Q: The target is a SUKH-3 domain containing protein from Polyangium: MYESLEWSAQTEARLRGAGWFRGRRDSQRVARWRQTLETPDGFRMSMAAEKVLAEFGGLRVDCKGPGLACARGGFNLDPELASGEEDRFGDFRDQVGRDLFPLGEAYKGEVFLAIDDIGRVYLLGDRIQLAGARIYSALDSILVGRLPRDIAGA

The starting binder is: DDDVDETDNTEEGIAKKKAYRRHRRKKYQAYRRYINVLINLDEAELRELFADYDLDEETLAELLEEIKEVKEQ

In silico complex, binder last:
């Protein structure tokens, strides 16, 4: 069973260089993050978050410079980078209207990366922006420097 | 500032992570959005553009140097 990937060959090459491969499933990392981040008053890992973190969790790509419409960016896919930010993610959730789980950071920590319960991926900082409807298109947009969409109500 | 331990979940470690993120956000907001324009501006033009961003001189100087590095890629 195959998902349609919405990323360029260049993006795939960057992800493979970081350790991604088709079918990657790091269940041990997901289990650890569930233990450290899921609390009654904190984050809850949706099925969408679990799937993305099993495939992409722990990967790091460095990237900088001019992109197609904005800067190319790198990312560090470690949800523990949002540890201690639960109250701020609550504010993000109120603006987005859906539960969010952290995926990590992008652009050297300018924004958090997060995923909602239906798989949409966001850049969260002083503004709330949609990076992509799926993780593949979101990572591609960041690496090639496409302008993310501002979310109404931000 | 590389002295932030991203794995330190003590109260002090969390406070340092938050302060570091706030500093990075101010520094990189214009860079991410406008790098394609910024690389075509000289220092005087960049300083005029950033006058409204409430950056101290140290932060502004670091940002200008990073833009210069990107131009030299």

None of these binders has been made or tested; their structures and binding effects are all predictions.

Binder R25 forms a salt bridge with target D126, rests against E110 and lies near the like-charged R88. If R25→Q were made, would binding suffer?

A: Yes, binding is predicted to suffer, and the starting design remains the running best. The candidate has no reliable bound position, so its contacts are unknown. Neutral glutamine cannot keep the salt bridge, which may matter more than any repulsion from target R88.

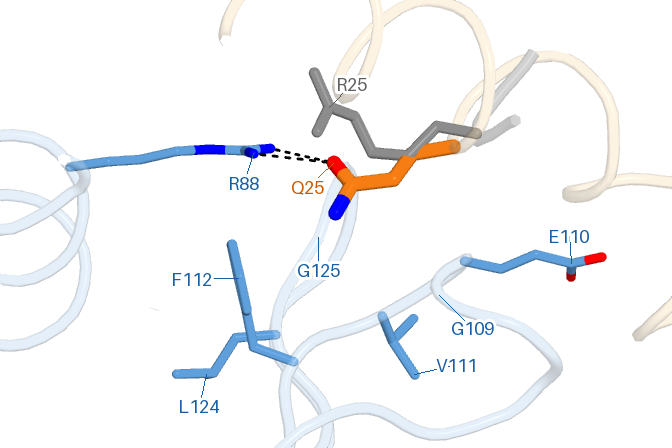
Binder R25→Q, with the old side chain gray, the new one orange, and target residues including R88, E110 and G125 blue. The close-ups each come from a single predicted structure, whose polar contacts are dashed; some don't hold up in repeat predictions, and the text doesn't count them.

Q: Binder T7, in a loop, has no stable target contact, while R24 in helix 1 hydrogen-bonds to the backbone of target K108. Does T7→Y/R24→M give better affinity than the running best has?

A: Yes, far better predicted affinity, and this becomes the running best. M24 lies against target K108, while Y7 has no lasting contact in this model. Methionine may suit the hydrocarbon stem of that lysine without bringing another positive charge, though neither edit can be credited alone.

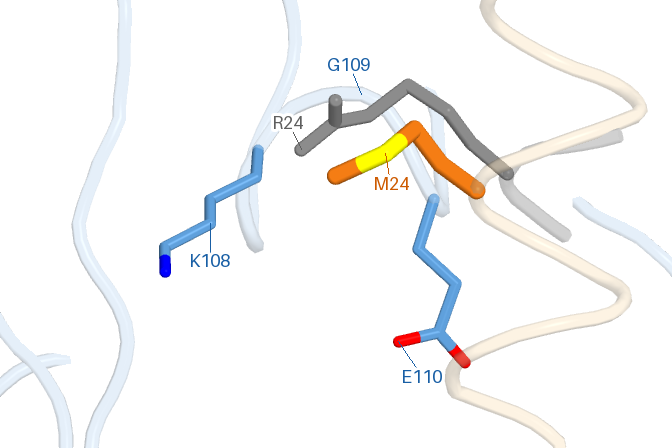
Binder R24→M beside target K108, G109 and E110.

Q: I'm thinking about E6→P/R21→H. Binder E6 has no regular partner; R21 bonds to the backbone of target L81, pairs with E85 and E105, and leans on F112. Worth it?

A: Probably, yes. A gain in binding is predicted, and both edits carry forward. H21 hydrogen-bonds to target E105 and nestles against G109 and F112, while P6 grazes target L81. The compact ring may fit this patch better, and proline may steady the binder's loop, but their effects aren't separated.

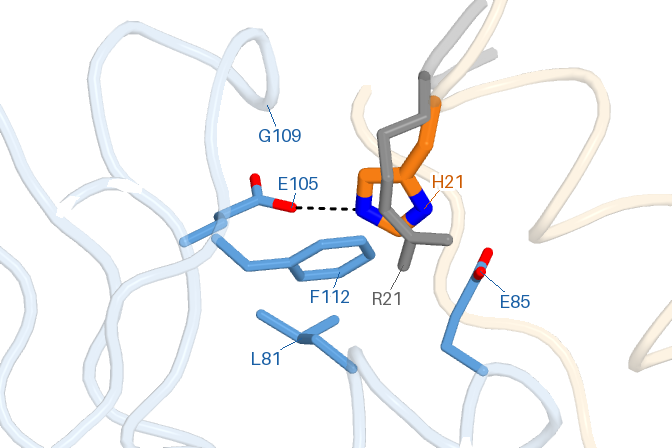
Binder R21→H among target L81, E85, E105, G109 and F112.

Q: Binder Q29 just brushes target E110 and D126, and loop residue D42 has no stable contact. Does the Q29→S/D42→T candidate hold on as well as before?

A: Yes, just as well in the prediction, so the running best stands. S29 brushes the same two residues, although binder I35 slips off target G65. Neither edited side chain seems to contribute much.

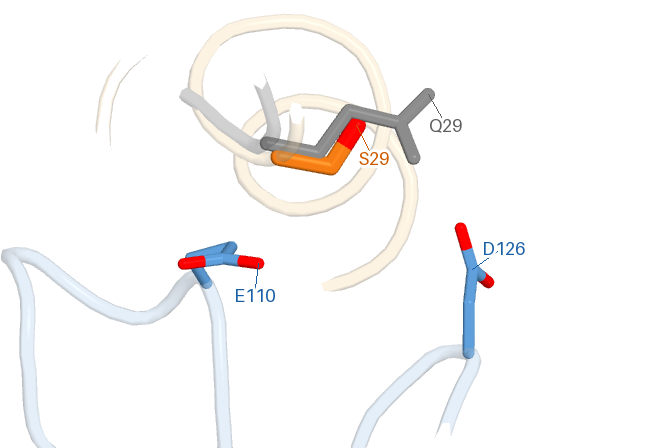
Binder Q29→S near target E110 and D126.

Q: Neither A15 nor L38, both in binder helix 1, keeps contact with the target. If A15→E/L38→A were made, would binding suffer?

A: Yes, modelled binding suffers, and the edits are dropped. Neither new residue engages the target, yet binder K18 and Y20 lose hydrogen bonds to its backbone as other contacts shift. Losing leucine's bulk might loosen the binder's fold, but the contacts don't establish a cause.

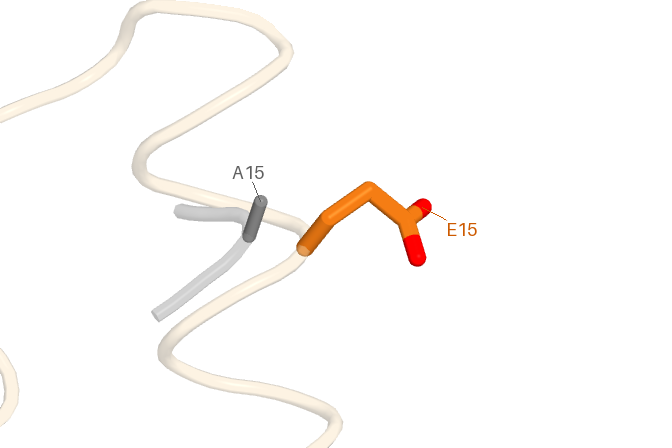
Binder A15→E, with no target residue close enough to draw.

Q: E66, in binder helix 3, forms a salt bridge with target K108. Does E66→L give better affinity than the running best has?

A: No, poorer affinity is predicted, so glutamate stays. L66 only skims target K64, and binder V70 loses its contact with that lysine. The likely cost is the missing charge pair with target K108, which a hydrocarbon side chain cannot replace.

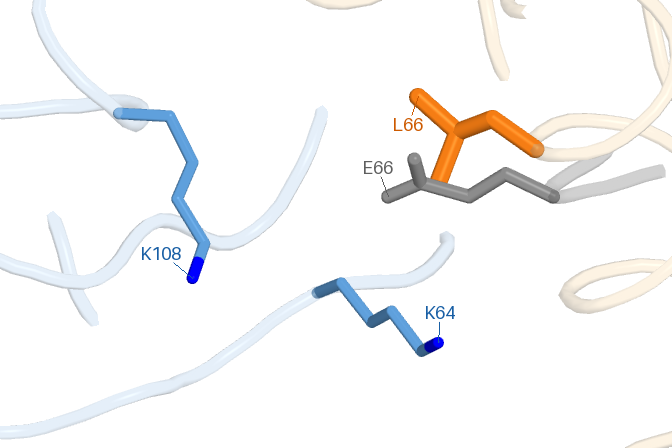
Binder E66→L with target K64 and K108.

Q: How about Y20→D/E66→M? Both binder residues hold target K108, Y20 by its backbone and E66 by its charge. Worth it?

A: Probably not; binding is predicted to fall sharply, and the pair is set aside. No dependable bound arrangement emerges. Aspartate is much shorter than tyrosine and methionine is uncharged, so both links to target K108 may go at once.

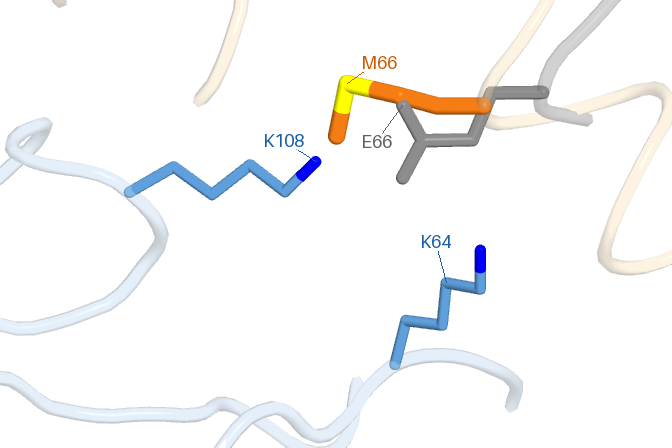
Binder E66→M near target K64 and K108.

Q: Take Q29→S by itself, where the binder's glutamine lightly touches target E110 and D126. Does that candidate still hold on as well?

A: Yes, it is expected to hold just as well, leaving the running best unchanged. S29 grazes only target E110, and binder I35 again leaves target G65. Glutamine's extra reach appears dispensable here.

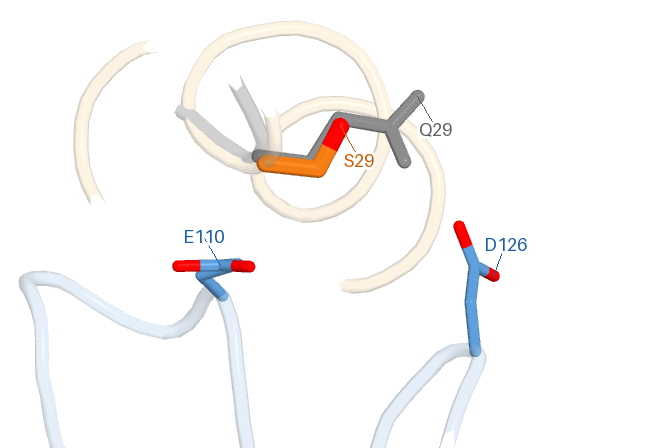
Binder Q29→S alongside target E110 and D126.

Q: Binder D56 sits in a loop with no lasting target contact. If D56→E were made, would binding suffer?

A: No, predicted binding holds steady, and the edit isn't adopted. E56 finds no partner either. Keeping the charge and adding one carbon presumably changes little for the target.

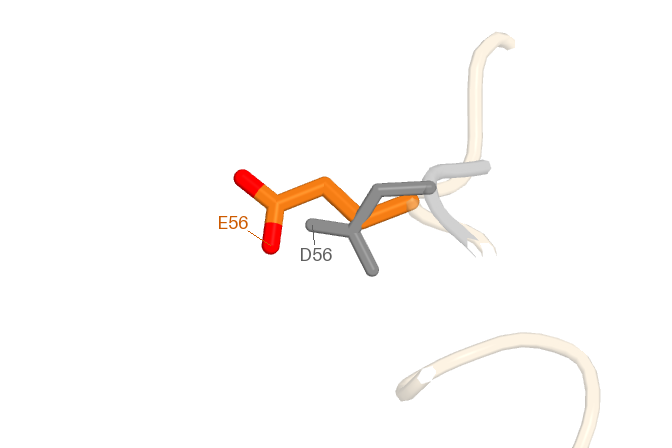
Binder D56→E, with no target residue within drawing range.

Q: V4, in the binder's opening loop, also lacks a regular partner. Does V4→Y give better affinity than the running best has?

A: Yes, computed affinity improves, making this the running best. Y4 itself has no stable target contact. Elsewhere, binder K17 gains hydrogen bonds to the backbone of target L81 and S83, and binder K18 gains a salt bridge with target E85, while binder Y31 and I35 lose contact with target G65. The effect may be indirect; how tyrosine would cause it is unclear.

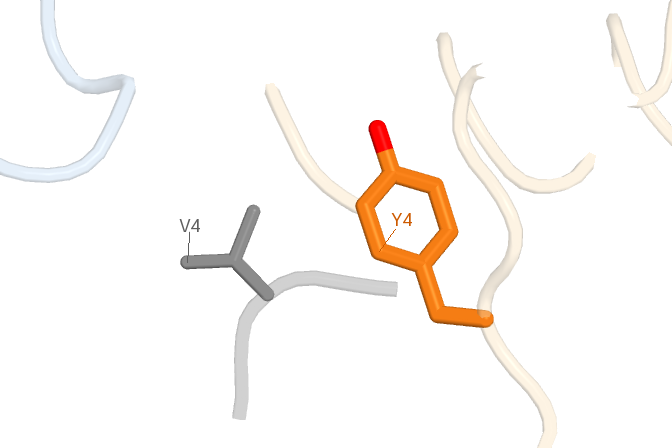
Binder V4→Y, with the old binder laid onto the new pose and no target residue near enough to draw.

Q: I'm considering the reversions Y7→T/H21→R. Binder Y7 now hydrogen-bonds to target D78 and lies across D78, E80 and L81. Binder H21 bonds to target E85 and E105 and touches F112. Worth it?

A: Probably not; binding is predicted to fall, so Y7 and H21 stay. T7 loses the tyrosine's contacts. R21 makes salt bridges with both target glutamates, but binder K17 loses its bonds to the target backbone. The new charge pairs apparently don't repay those losses, though either edit could be responsible.

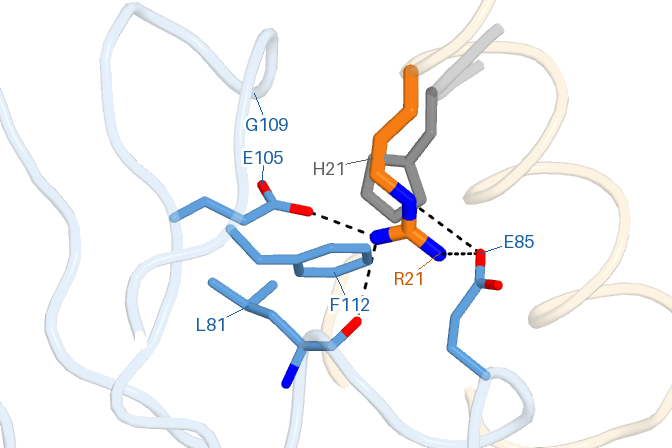
Binder H21→R among target L81, E85, E105 and F112.

Q: Binder K17 bonds to the backbone of target L81 and S83, and binder K18 pairs with target E85 and D87. Does the K17→H/K18→Y candidate hold on as well as before?

A: No, it is predicted to hold far less well and is discarded. Its placement is too uncertain to read contacts from. Two largely neutral rings probably cannot replace flexible, positive lysines along this acidic stretch.

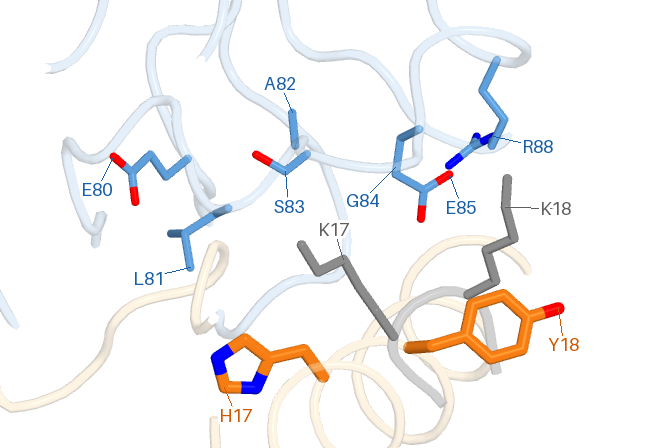
Binder K17→H/K18→Y laid onto the earlier design's pose, near target residues including L81, S83 and E85.

Q: Binder Y7 covers target D78, E80 and L81, while binder M24 rests on target K108 and G109. If Y7→Q/M24→F were made, would binding suffer?

A: Yes, heavily, according to the prediction, and neither edit is kept. Q7 scarcely reaches target D78, F24 has no stable contact, and binder K18 and H21 lose their bonds to target E85. Glutamine lacks tyrosine's broad face, and rigid phenylalanine may not settle where methionine does; the blame can't be divided.

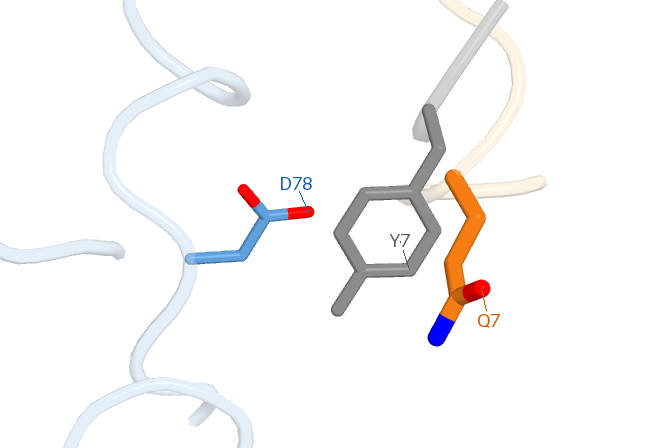
Binder Y7→Q near target D78, with the old binder laid onto the new pose.

Q: Binder R25 pairs with target D126. Binder R32 pairs with target E110, touches Y107, and hydrogen-bonds to Q129 and, backbone to backbone, A71. Does R25→T/R32→K give better affinity than the running best has?

A: No, much poorer affinity is predicted, so both arginines stay. T25 bonds to the backbone of target E110 and touches D126 without a salt bridge. K32 keeps target A71 and Y107 but loses E110 and Q129. Charge alone seems unable to replace arginine's wide, multiply bonding tip, although the edit at 25 may share the cost.

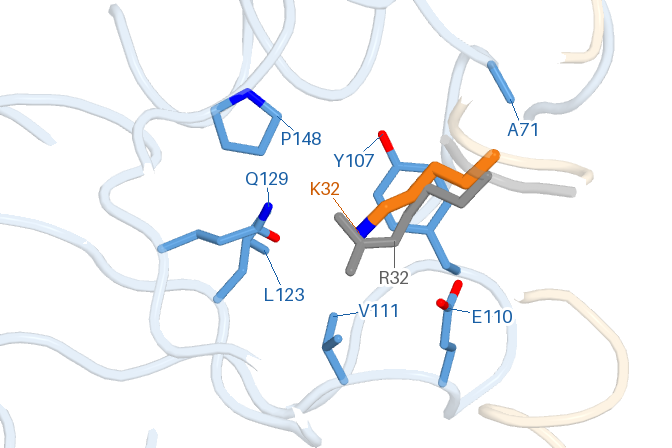
Binder R32→K among target residues including A71, Y107, E110 and Q129.

Q: I'm thinking about E66→N, at the binder's salt bridge to target K108. Worth it?

A: Probably not; a steep fall in binding is predicted, and the running best stands. The candidate settles into no convincing position. Asparagine is polar but shorter and neutral, suggesting that this site needs glutamate's charge, its reach or both.

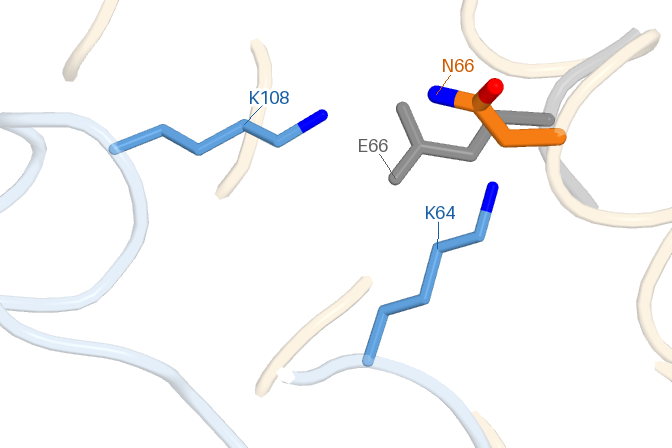
Binder E66→N beside target K64 and K108.

Q: Binder I14 sits against target G84, and binder E66 pairs with target K108. Does the I14→G/E66→R candidate still hold on as well?

A: No, its modelled hold is far weaker, with no trustworthy pose, and it is dropped. Arginine would face target K64 and K108 with their own charge, and glycine removes packing and may destabilize helix 1. Either could hurt, though the result fits the other losses of E66.

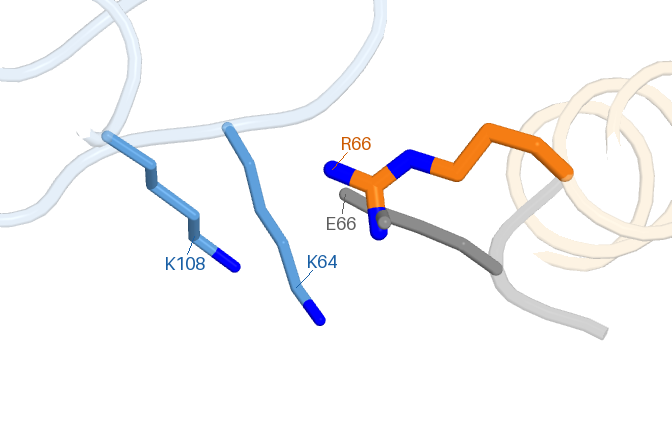
Binder E66→R with target K64 and K108.

Q: Binder I35 is tucked against target P66 and A71. If I35→Y were made, would binding suffer?

A: Yes, predicted binding suffers greatly, so isoleucine stays. Y35 touches both residues and target G65 too, but binder Y31 loses target A71, and binder E69 and V70 lose target K64. The larger ring may wedge its neighbours away from this loop.

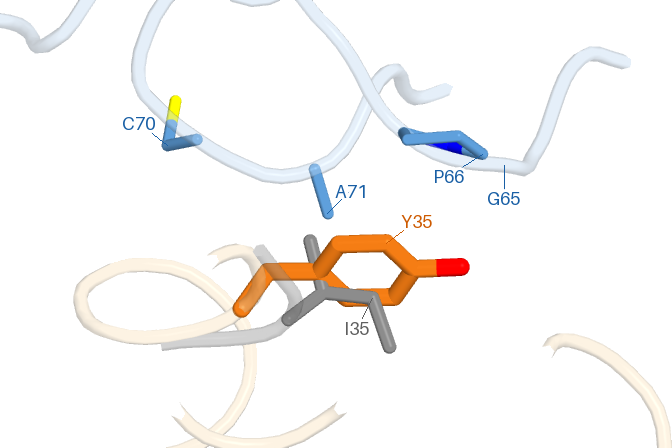
Binder I35→Y beside target G65, P66, C70 and A71.

Q: Binder H21 hydrogen-bonds to target E85 and E105 and leans on F112. Does H21→Y give better affinity than the running best has?

A: No, far poorer affinity is expected, and histidine is retained. There is no credible bound structure to inspect. Tyrosine may be too long here, and it cannot reproduce the hydrogen-bonding geometry of histidine's two ring nitrogens.

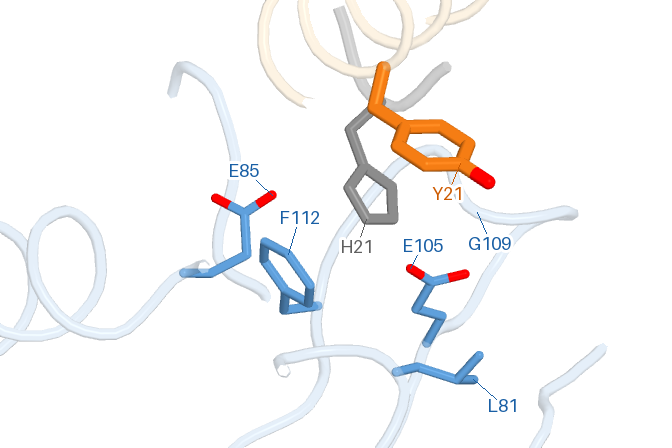
Binder H21→Y among target E85, E105, G109 and F112.

Q: What about K17→N/N36→S? Both binder residues bond to the target's backbone, K17 at L81 and S83, and N36 at G67. Worth it?

A: Probably not; binding is predicted to drop a long way, and neither edit carries forward. N17 has no lasting contact, S36 merely grazes target P66, and binder K18 loses its salt bridge to target E85. Both replacements are probably too short for the original bonds, but their separate costs are unknown.

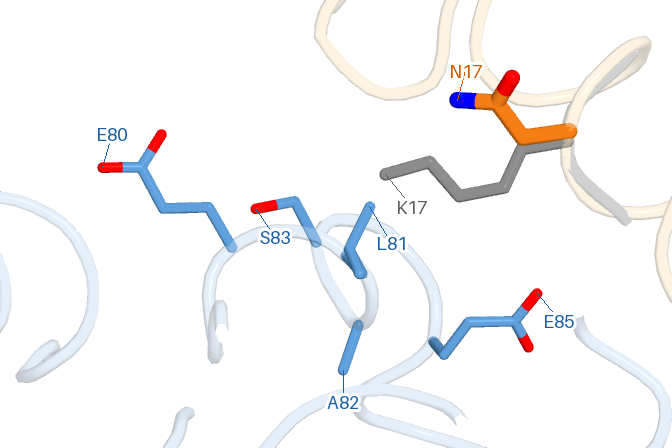
Binder K17→N near target E80, L81, A82, S83 and E85.

Q: Which design is best overall?

A: The one carrying V4→Y/E6→P/T7→Y/R21→H/R24→M. It is predicted to bind far better than the start, with a confidently modelled interface. Its sequence is: DDDYDPYDNTEEGIAKKKAYHRHMRKKYQAYRRYINVLINLDEAELRELFADYDLDEETLAELLEEIKEVKEQ

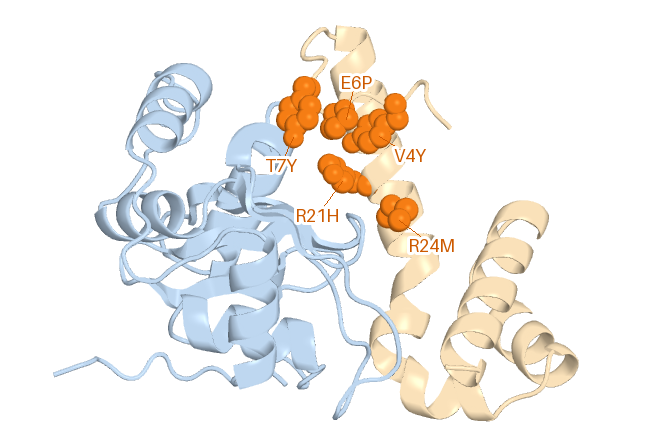
The whole final complex, with the target pale blue, the binder pale orange, and side chains that differ from the start as orange spheres.

Q: What does this target want from a binder?

A: The predictions favor a long helix that meets the target's acidic residues with positive side chains: binder K18 for target E85 and D87, R25 for target D126, and R32 for target E110. Helix 3 needs the opposite charge, with E66 meeting target K108. Binder K17, Y20 and N36 supply side chains long enough to hydrogen-bond to the target's backbone.

They also favor a close fit on the binder's side: compact histidine at 21 between target E85 and E105, flexible methionine at 24 against target K108, and isoleucine at 35 against target P66 and A71. In the binder's opening loop, P6 and Y7 cover the patch around target L81, and Y4 seems to help indirectly. The evidence is most direct at binder positions 4, 21, 25, 35 and 66, since the others change only in pairs.

The predictions argue against removing the charge at binder 25 or 66, putting tyrosine at 21 or 35, and shortening the side chains that reach the target's backbone. Binder positions 29, 42 and 56 tolerate the modest edits tried, with no predicted gain.